A binder for this site on the ADP-ribosyl-(dinitrogen reductase) hydrolase from Xanthomonadales faced a mixed chemical problem. An N-terminal strand offered backbone groups for hydrogen bonding, while the helices beside it placed nonpolar side chains among charged ones, including several lysines. The binder was a 122-residue nanobody (VHH), numbered sequentially rather than by an antibody scheme. All structures and outcomes described here were computed, not measured, and real binding may differ.

Target sequence: MDNIKISKATLDKLKSKHDLTEKDVFEAIANRSGHLLRDTREKHRTDPPTMWFVAYTNHRRLIKVCVMQRDDGIHVKTAYDANETEIIIYRVHGKPTDF

Starting design: QVQLVESGGGSVQPGGSLRLSCVVSGYTDRILFMGWFRQVPGKGLEWVSGIDRKSGDTYYADSVKGRFTISQDNAKNTVYLQMNSLKPEDTAMYYCAAVIDEPEEGEITLYWGKGTQVTVSS

In silico complex, binder last:
């Protein structure tokens, strides 16, 4: 099981801009039923690549979470409420089992 | 380095009780939140319960409310999960987790234990 890391700067942004806490993000990661998808919007190579998924929190909030997988764990880059387009894309390609 | 060690798993019949324990070492003065997740083989992780270290506020998944009770002993850096009225669907590997404010890295980290097996069957 990989450790999950969130910088304090990222967490401050999630709280102020998206009304999300670290608990919400950890819940979504734990509840993920679909695949991690590569972020194709950005053609620059990131090292490591940015991956994303959509999952529910334990209070039925459907959020998108963007992560980078590193040697010391999974680093959360951002999270926010998934929009309709992201949900549709994720259903088709991520193949979640609970929405 | 942070280590979480679970204990108290085992086999019980439906309606039985078990008490899980988790001892945390490393950065124990920086723990923000502790809790339990569970996993049935071939399925994703399910969050079960959590406790805020400072306030003592407790949280439960709907599937366990009224049956499970989380508590902590701060002097022993231990969190407990009292599981009553156990059902076959509670059968899983139970993982302890701790959310820790990392010194000198500007990050918070969720750490996991190795798990303790709970089996409920007649």
């Amino acid at each position: 099981m990989d450790n999950i890391k969130i910088s304090k700067a990222t967490l401050d942004k999630l709280k102020s801009k998206h009304d999300l806490t670290e608990k919400d993000v950890f819940e979504a990661i734990a509840n993920r039923s679909g695949h991690l998808l590569r972020d194709t919007r950005e053609k620059h190579r990131t090292d490591p690549p940015t991956m994303w998924f959509v999952a529910y929190t334990n209070h039925r909030r459907l959020i998108k979470v963007c992560v980078m997988q590193r040697d010391d764990g999974i680093h959360v880059k951002t999270a926010y409420d998934a929009n309709e387009t992201e949900i549709i894309i994720y259903r088709v390609h991520g193949k979640p089992t609970d929405f | 380095q942070v280590q979480l060690v679970e204990s108290g798993g085992g086999s019980v019949q439906p309606g039985g009780s078990l008490r899980l324990s988790c001892v945390v070492s490393g950065y124990t003065d920086r723990i923000l939140f502790m809790g339990w997740f569970r996993q049935v083989p071939g399925k994703g992780l399910e969050w079960v319960s959590g406790i805020d270290r400072k306030s003592g506020d407790t949280y439960y998944a709907d599937s366990v409310k009224g049956r499970f009770t989380i508590s902590q002993d701060n002097a022993k850096n231990t969190v407990y999960l009292q599981m009553n009225s156990l059902k076959p669907e509670d059968t899983a590997m139970y993982y302890c987790a701790a959310v820790i404010d990392e010194p000198e890295e500007g990050e918070i980290t969720l750490y996991w234990g190795k798990g303790t097996q709970v089996t409920v069957s007649s």

At the start, the binder's CDR3 loop ran along the target's strand, with Gly106, Ile108 and Leu110 forming backbone hydrogen bonds to target Lys8, Ile6 and Ile4, respectively. Every edit below was made in the binder, and each variant was compared with the working design, the best one so far.

Variant Asp52Glu + Tyr59Trp + Glu107Tyr showed a predicted gain in affinity and became the working design. Tyr107 kept the glutamate's contacts with target Lys5, Ile6 and Ser7 and added His75, plausibly because a broad ring covers more of the strand. In CDR2, Glu52 just reached target Lys23, while position 59 traded that lysine for a light contact with target Asn58. Binder Arg30 no longer lay near the like-charged target Lys8, although framework contacts with target Ala30 and Asn58 were lost. No single edit could be credited.

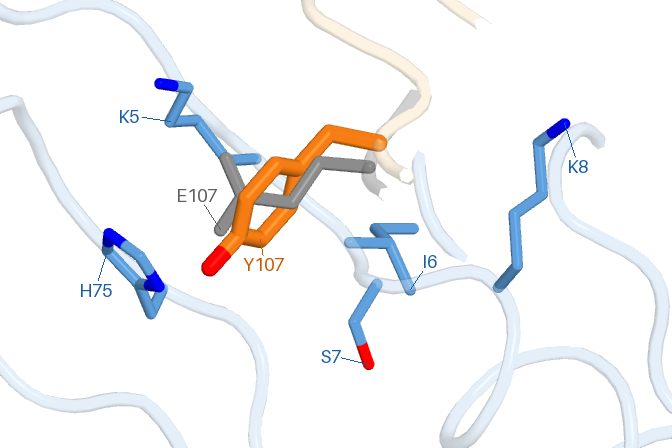
Glu107Tyr beside target Lys5, Ile6, Ser7, Lys8 and His75, with the old side chain gray, the new one orange and the target's residues blue. These views use one predicted model apiece and draw its polar contacts as dashes; the discussion ignores those that don't recur across predictions.

For the binder carrying Thr109Asp, predicted association was strongly disfavored. Thr109 had rested against target Asn3 and Lys5, whereas the variant could not be placed reliably. Despite the nearby lysine, a carboxylate was apparently a poor substitute for a branched side chain suited to a strand.

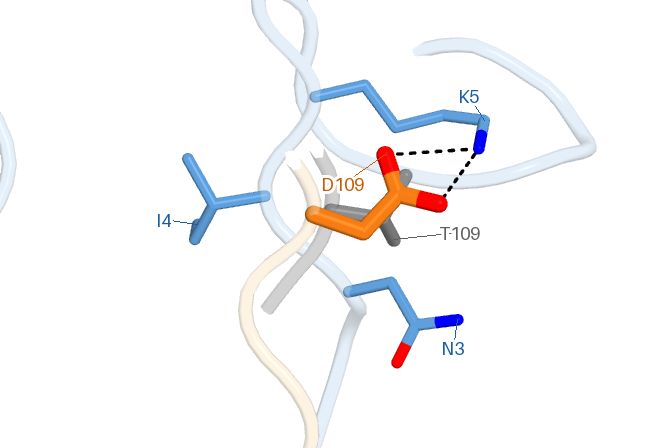
Thr109Asp with target Asn3, Ile4 and Lys5.

The prediction for Trp59Leu + Val99Phe + Tyr107Leu was much worse. No dependable complex emerged. The edits removed the ring lying along the target strand, enlarged the valine touching target Phe26 and shrank the residue near target Asn58, and their effects could not be separated.

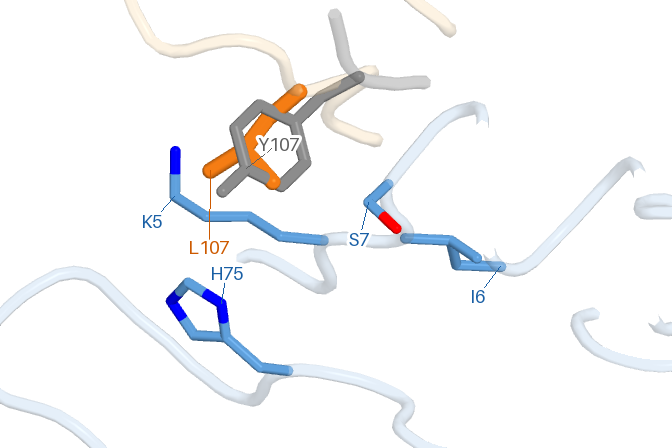
Tyr107Leu with target Lys5, Ile6, Ser7 and His75.

Phe33Leu + Tyr107Arg + Leu110Val was predicted to bind far more loosely. Its position on the target was uncertain. Phe33 had made no steady contact, but Arg107 brought positive charge to a position beside target Lys5, and Val110 shortened a side chain that had met target Phe26. Either could have contributed.

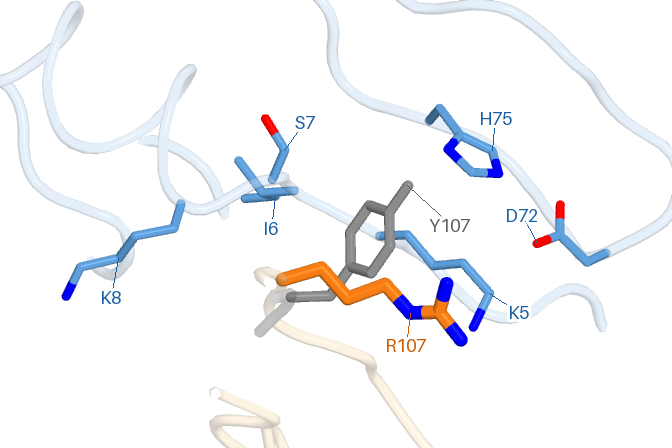
Tyr107Arg with target Lys5, Ser7, Lys8, Asp72 and His75.

Variant Val99Tyr + Tyr111Thr showed a large predicted loss in affinity. Val99 had touched target Phe26 and Tyr111 target Asn3, and the new contacts could not be established. Both variants with a ring at position 99 fared badly, suggesting limited room, though neither isolated that edit.

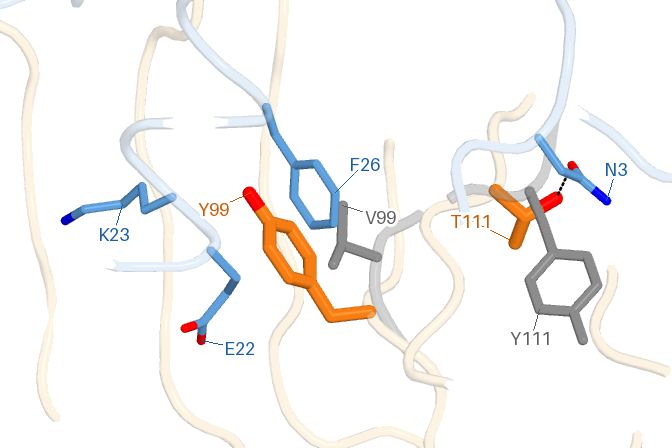
Val99Tyr and Tyr111Thr with target Asn3, Glu22, Lys23 and Phe26.

With Thr109Ala, modelled association was heavily disfavored. Alanine still touched target Lys5 but no longer reached Asn3, and binder Arg30 again approached target Lys8. Together with the aspartate result, this suggested that threonine's branched shape supported both the packing and the extended backbone.

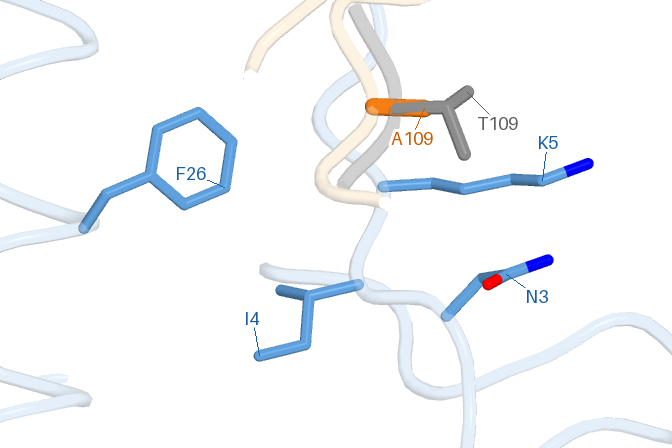
Thr109Ala with target Asn3, Ile4, Lys5 and Phe26.

In short, Tyr107Asn + Ile108Val + Thr109Ile was predicted to be much worse. Asn107 only grazed target Ile6, Ser7 and Lys8. Val108 kept its backbone bond and its contact with target Leu11 but lost Lys8, Glu22 and Phe26, and Ile109 touched only target Lys5. Packing had thinned at three consecutive positions.

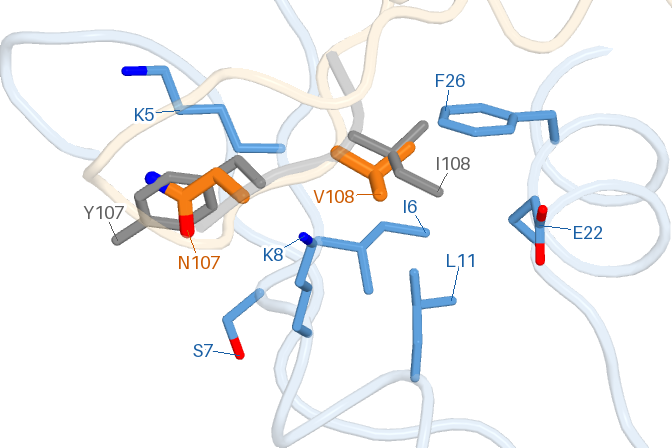
Ile108Val and Tyr107Asn with target Lys5, Ile6, Ser7, Leu11 and Phe26.

The binder with Asp101Met + Tyr107Phe + Leu110Phe was expected to be much looser. Phe107 reproduced the tyrosine's contacts, but Met101 gave up the salt bridge to target Lys8. Phe110 added packing on target Ile4 and Ile6, while binder Ile108 lost target Phe26 and Thr109 lost target Asn3. The missing charge pair and crowding by the larger residue at 110 were both plausible causes.

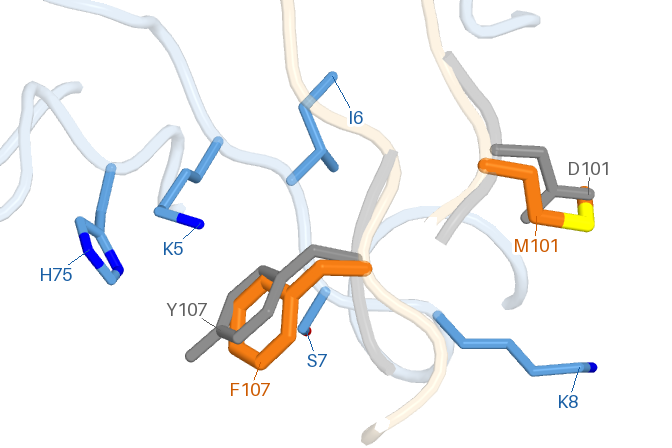
Tyr107Phe and Asp101Met with target Lys5, Ile6, Ser7, Lys8 and His75.

Variant Ile108Val showed a predicted gain in affinity and was carried forward. Valine retained the backbone bond to target Ile6 and the packing on Leu11, Glu22 and Phe26, giving up only Lys8. The contacts did not explain the gain, although one carbon fewer may have eased the fit. The earlier loss in a variant containing this edit therefore probably involved the accompanying edits.

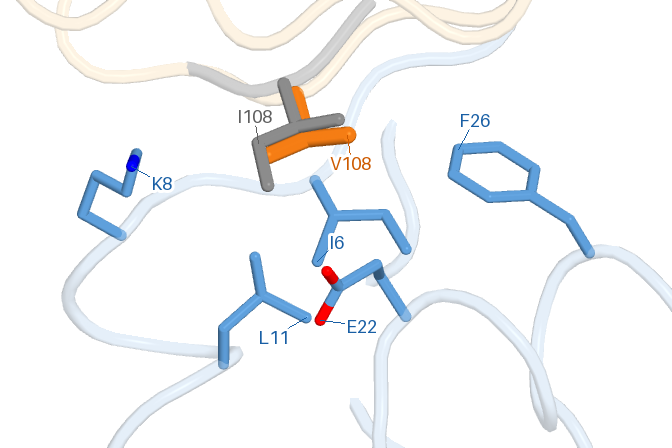
Ile108Val with target Ile6, Lys8, Leu11, Glu22 and Phe26.

For Phe33Met + Thr109Ile, predicted association was disfavored relative to the working design. Met33 in CDR1 gained a contact with target Lys23, Ile109 kept those with target Asn3 and Lys5, and binder Val108 picked up target Lys8. Nothing in these contacts accounted for the decline.

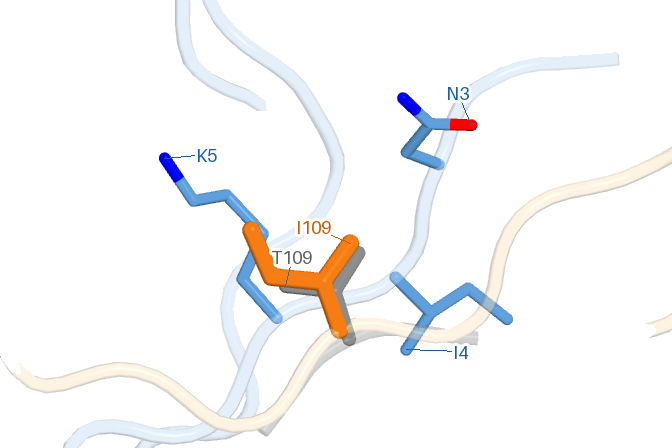
Thr109Ile with target Asn3, Ile4 and Lys5.

The computed outcome of Val108Ala + Tyr111Leu was much worse. The binder had no well-defined placement. Alanine left just a methyl group where valine had met target Leu11, Glu22 and Phe26, probably too little to fill the space, but the ring against target Asn3 was removed at the same time.

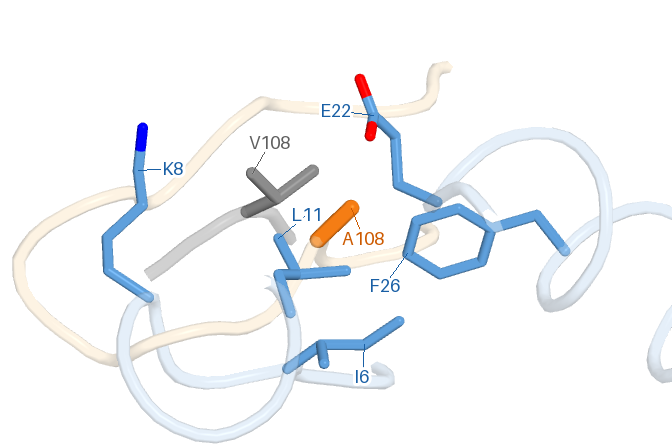
Val108Ala, laid onto the earlier design's pose, with target Ile6, Leu11, Glu22 and Phe26.

Tyr107Phe + Val108Thr was predicted to loosen binding. Phe107 again matched the tyrosine's contacts. Thr108 kept the backbone bond and touched target Phe26 but lost Leu11 and Glu22, and the salt bridge from binder Asp101 to target Lys8 disappeared. Threonine resembles valine in shape, so its hydroxyl may have been unwelcome in this largely nonpolar spot.

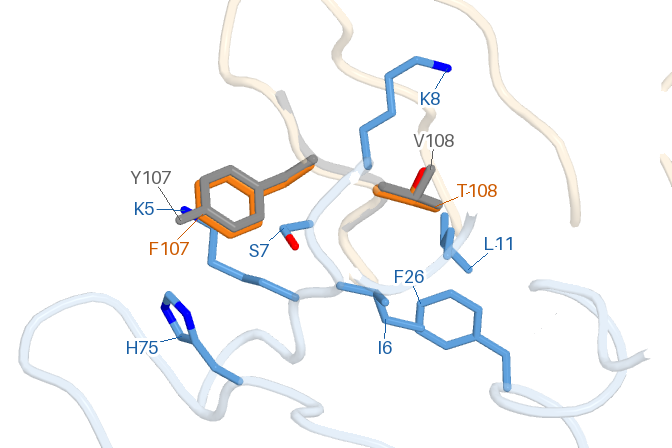
Tyr107Phe and Val108Thr with target Lys5, Ile6, Leu11, Phe26 and His75.

Variant Phe33Met showed essentially no change in predicted affinity and was not kept. The flexible methionine reached target Lys23 and Phe26, where phenylalanine had made no steady contact, yet the added contacts brought no evident benefit.

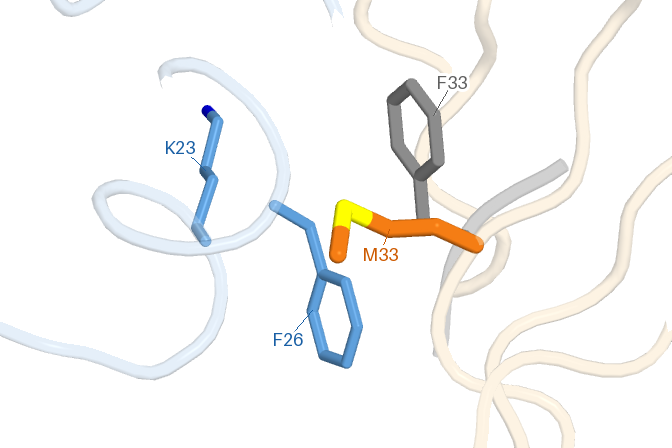
Phe33Met with target Lys23 and Phe26.

For the binder carrying Trp59Tyr + Tyr107Pro + Val108Pro, computed association was strongly disfavored. No reliable arrangement was found. Proline lacks the amide hydrogen used in strand pairing and restricts the backbone, so two in a row probably disrupted the pairing with target Ile6. The tryptophan against target Asn58 was also replaced.

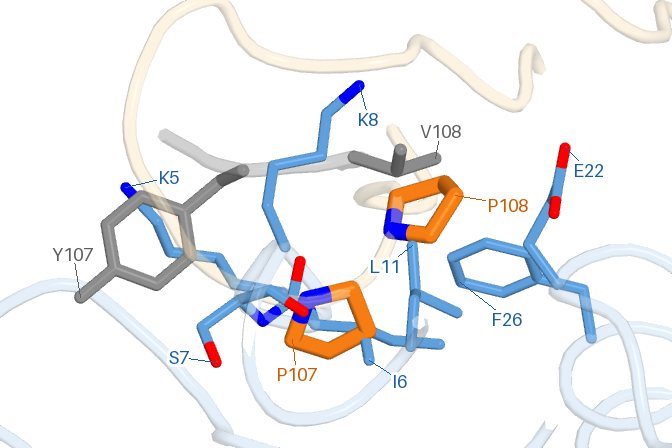
Val108Pro and Tyr107Pro, laid onto the earlier design's pose, with target Lys5, Ile6, Ser7, Leu11 and Phe26.

Leu32Ala + Thr109Asn + Tyr111Phe came out much worse in the prediction. The complex was too uncertain to assign contacts. Leu32 had touched target Glu22, and the other two residues target Asn3. Asparagine, like aspartate and alanine, lacks threonine's branch next to the backbone, which fitted the earlier losses at 109 without proving the cause.

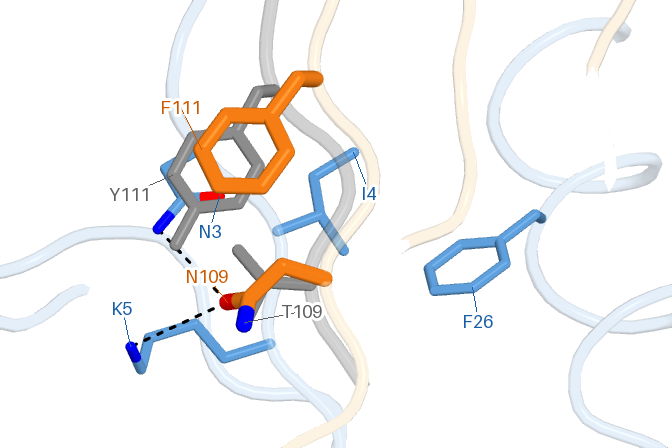
Thr109Asn and Tyr111Phe with target Asn3, Ile4, Lys5 and Phe26.

The binder with Asp101Trp + Tyr111Ser was expected to be far looser. Trp101 lay against target Lys8 in place of the salt bridge, and Ser111 hydrogen-bonded to target Asn3 in place of ring packing. Binder Glu102 and Glu105 formed salt bridges with target Lys5, but Glu105 also neared the like-charged target Asp72, and binder Leu32 lost target Glu22. The new interactions apparently did not compensate for the old.

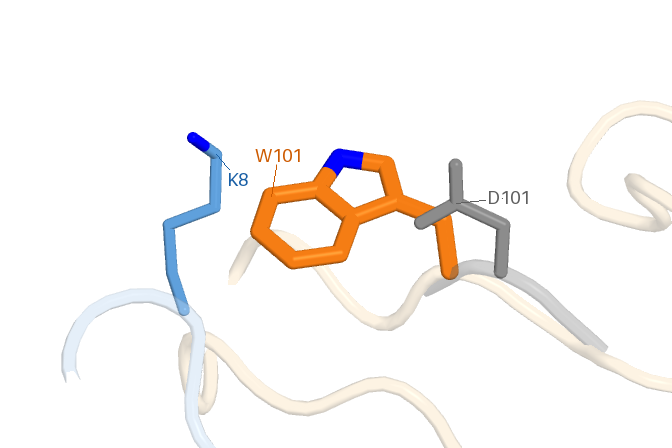
Asp101Trp with target Lys8.

Variant Trp59Tyr + Tyr107Arg + Val108Phe showed a large predicted loss in affinity. Its binding mode was unresolved. Arginine again put positive charge near target Lys5, and phenylalanine may have overfilled the space by target Leu11 and Phe26. Neither effect could be separated from the change beside target Asn58.

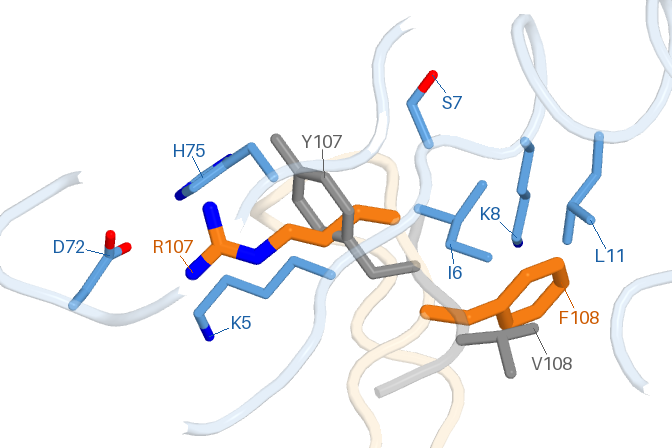
Val108Phe and Tyr107Arg with target Lys5, Ile6, Lys8, Leu11 and His75.

With Glu105Leu + Thr109Ile, predicted association was favored, and this variant became the working design. Ile109 preserved threonine's branching and its contacts with target Asn3 and Lys5, while neither residue at 105 made steady contact. The contacts thus left the gain unexplained. Because Thr109Ile had also appeared in two losing variants, removing the charge at 105 may have mattered, but neither edit was tested alone.

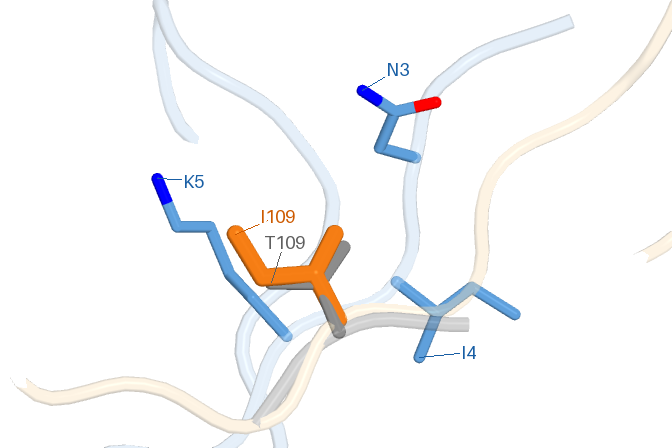
Thr109Ile with target Asn3, Ile4 and Lys5.

The prediction for Asp101Asn + Gly106Pro + Val108Gly was much worse. The binder could not be positioned with confidence. Asn101 removed the charge paired with target Lys8, proline constrained a backbone that had hydrogen-bonded to that same residue, and Gly108 left no side chain for target Leu11 and Phe26. Any of these could have contributed.

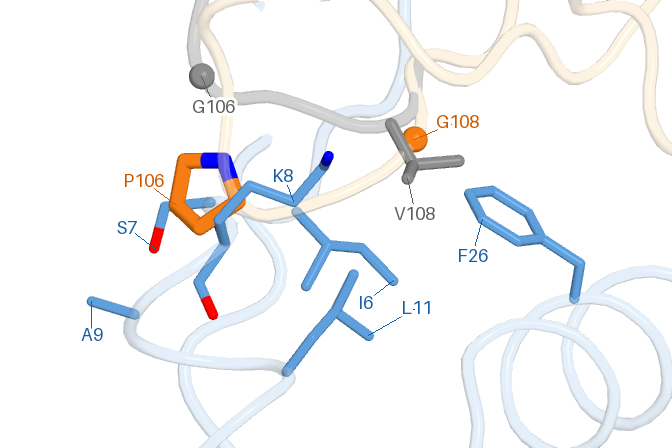
Val108Gly and Gly106Pro, laid onto the earlier design's pose, with target Ile6, Ser7, Lys8, Leu11 and Phe26.

The best design overall carried Asp52Glu + Tyr59Trp + Glu105Leu + Glu107Tyr + Ile108Val + Thr109Ile. It had a confidently modelled interface and was predicted to bind far better than the starting design.

Final design: QVQLVESGGGSVQPGGSLRLSCVVSGYTDRILFMGWFRQVPGKGLEWVSGIERKSGDTWYADSVKGRFTISQDNAKNTVYLQMNSLKPEDTAMYYCAAVIDEPELGYVILYWGKGTQVTVSS

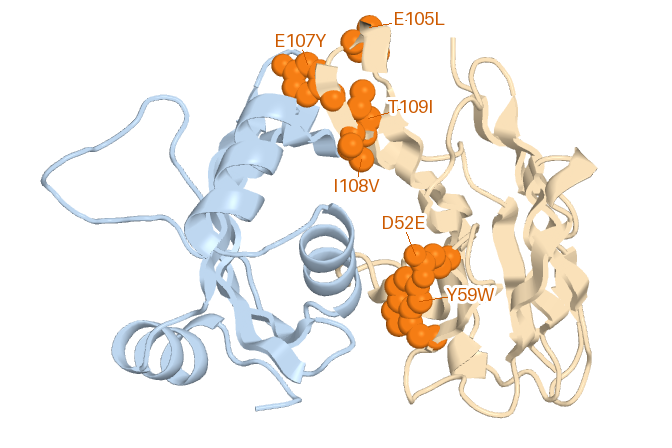
The whole final complex, with the target pale blue, the binder pale orange and the side chains that differ from the start shown as orange spheres.

Overall, the predictions favored a CDR3 that paired its backbone at positions 106, 108 and 110 with target Lys8, Ile6 and Ile4. On one face of this strand, they favored a small, branched, nonpolar residue at 108 against target Leu11 and Phe26, with binder Val99 and Leu110 also meeting Phe26. On the other, they favored tyrosine at 107 across target Lys5, Ser7 and His75, threonine or isoleucine at 109, and tyrosine at 111 against target Asn3. Binder Asp101 supplied the counter-charge to target Lys8.

Around this core in the final model, binder Glu52 formed a salt bridge with target Lys23, and Trp59 hydrogen-bonded to target Asn31 and touched Asn58. Framework residues Leu45, Tyr95 and Trp112 gathered around target Met1, and Phe37 and Trp47 met target Ala30.

The predictions most directly disfavored aspartate or alanine at 109. On the weaker evidence of combined edits, they also argued against proline in the paired strand, arginine or other non-aromatic residues at 107, rings at 99, 108 or 110, a polar or very small residue at 108, and the loss of Asp101 or Tyr111.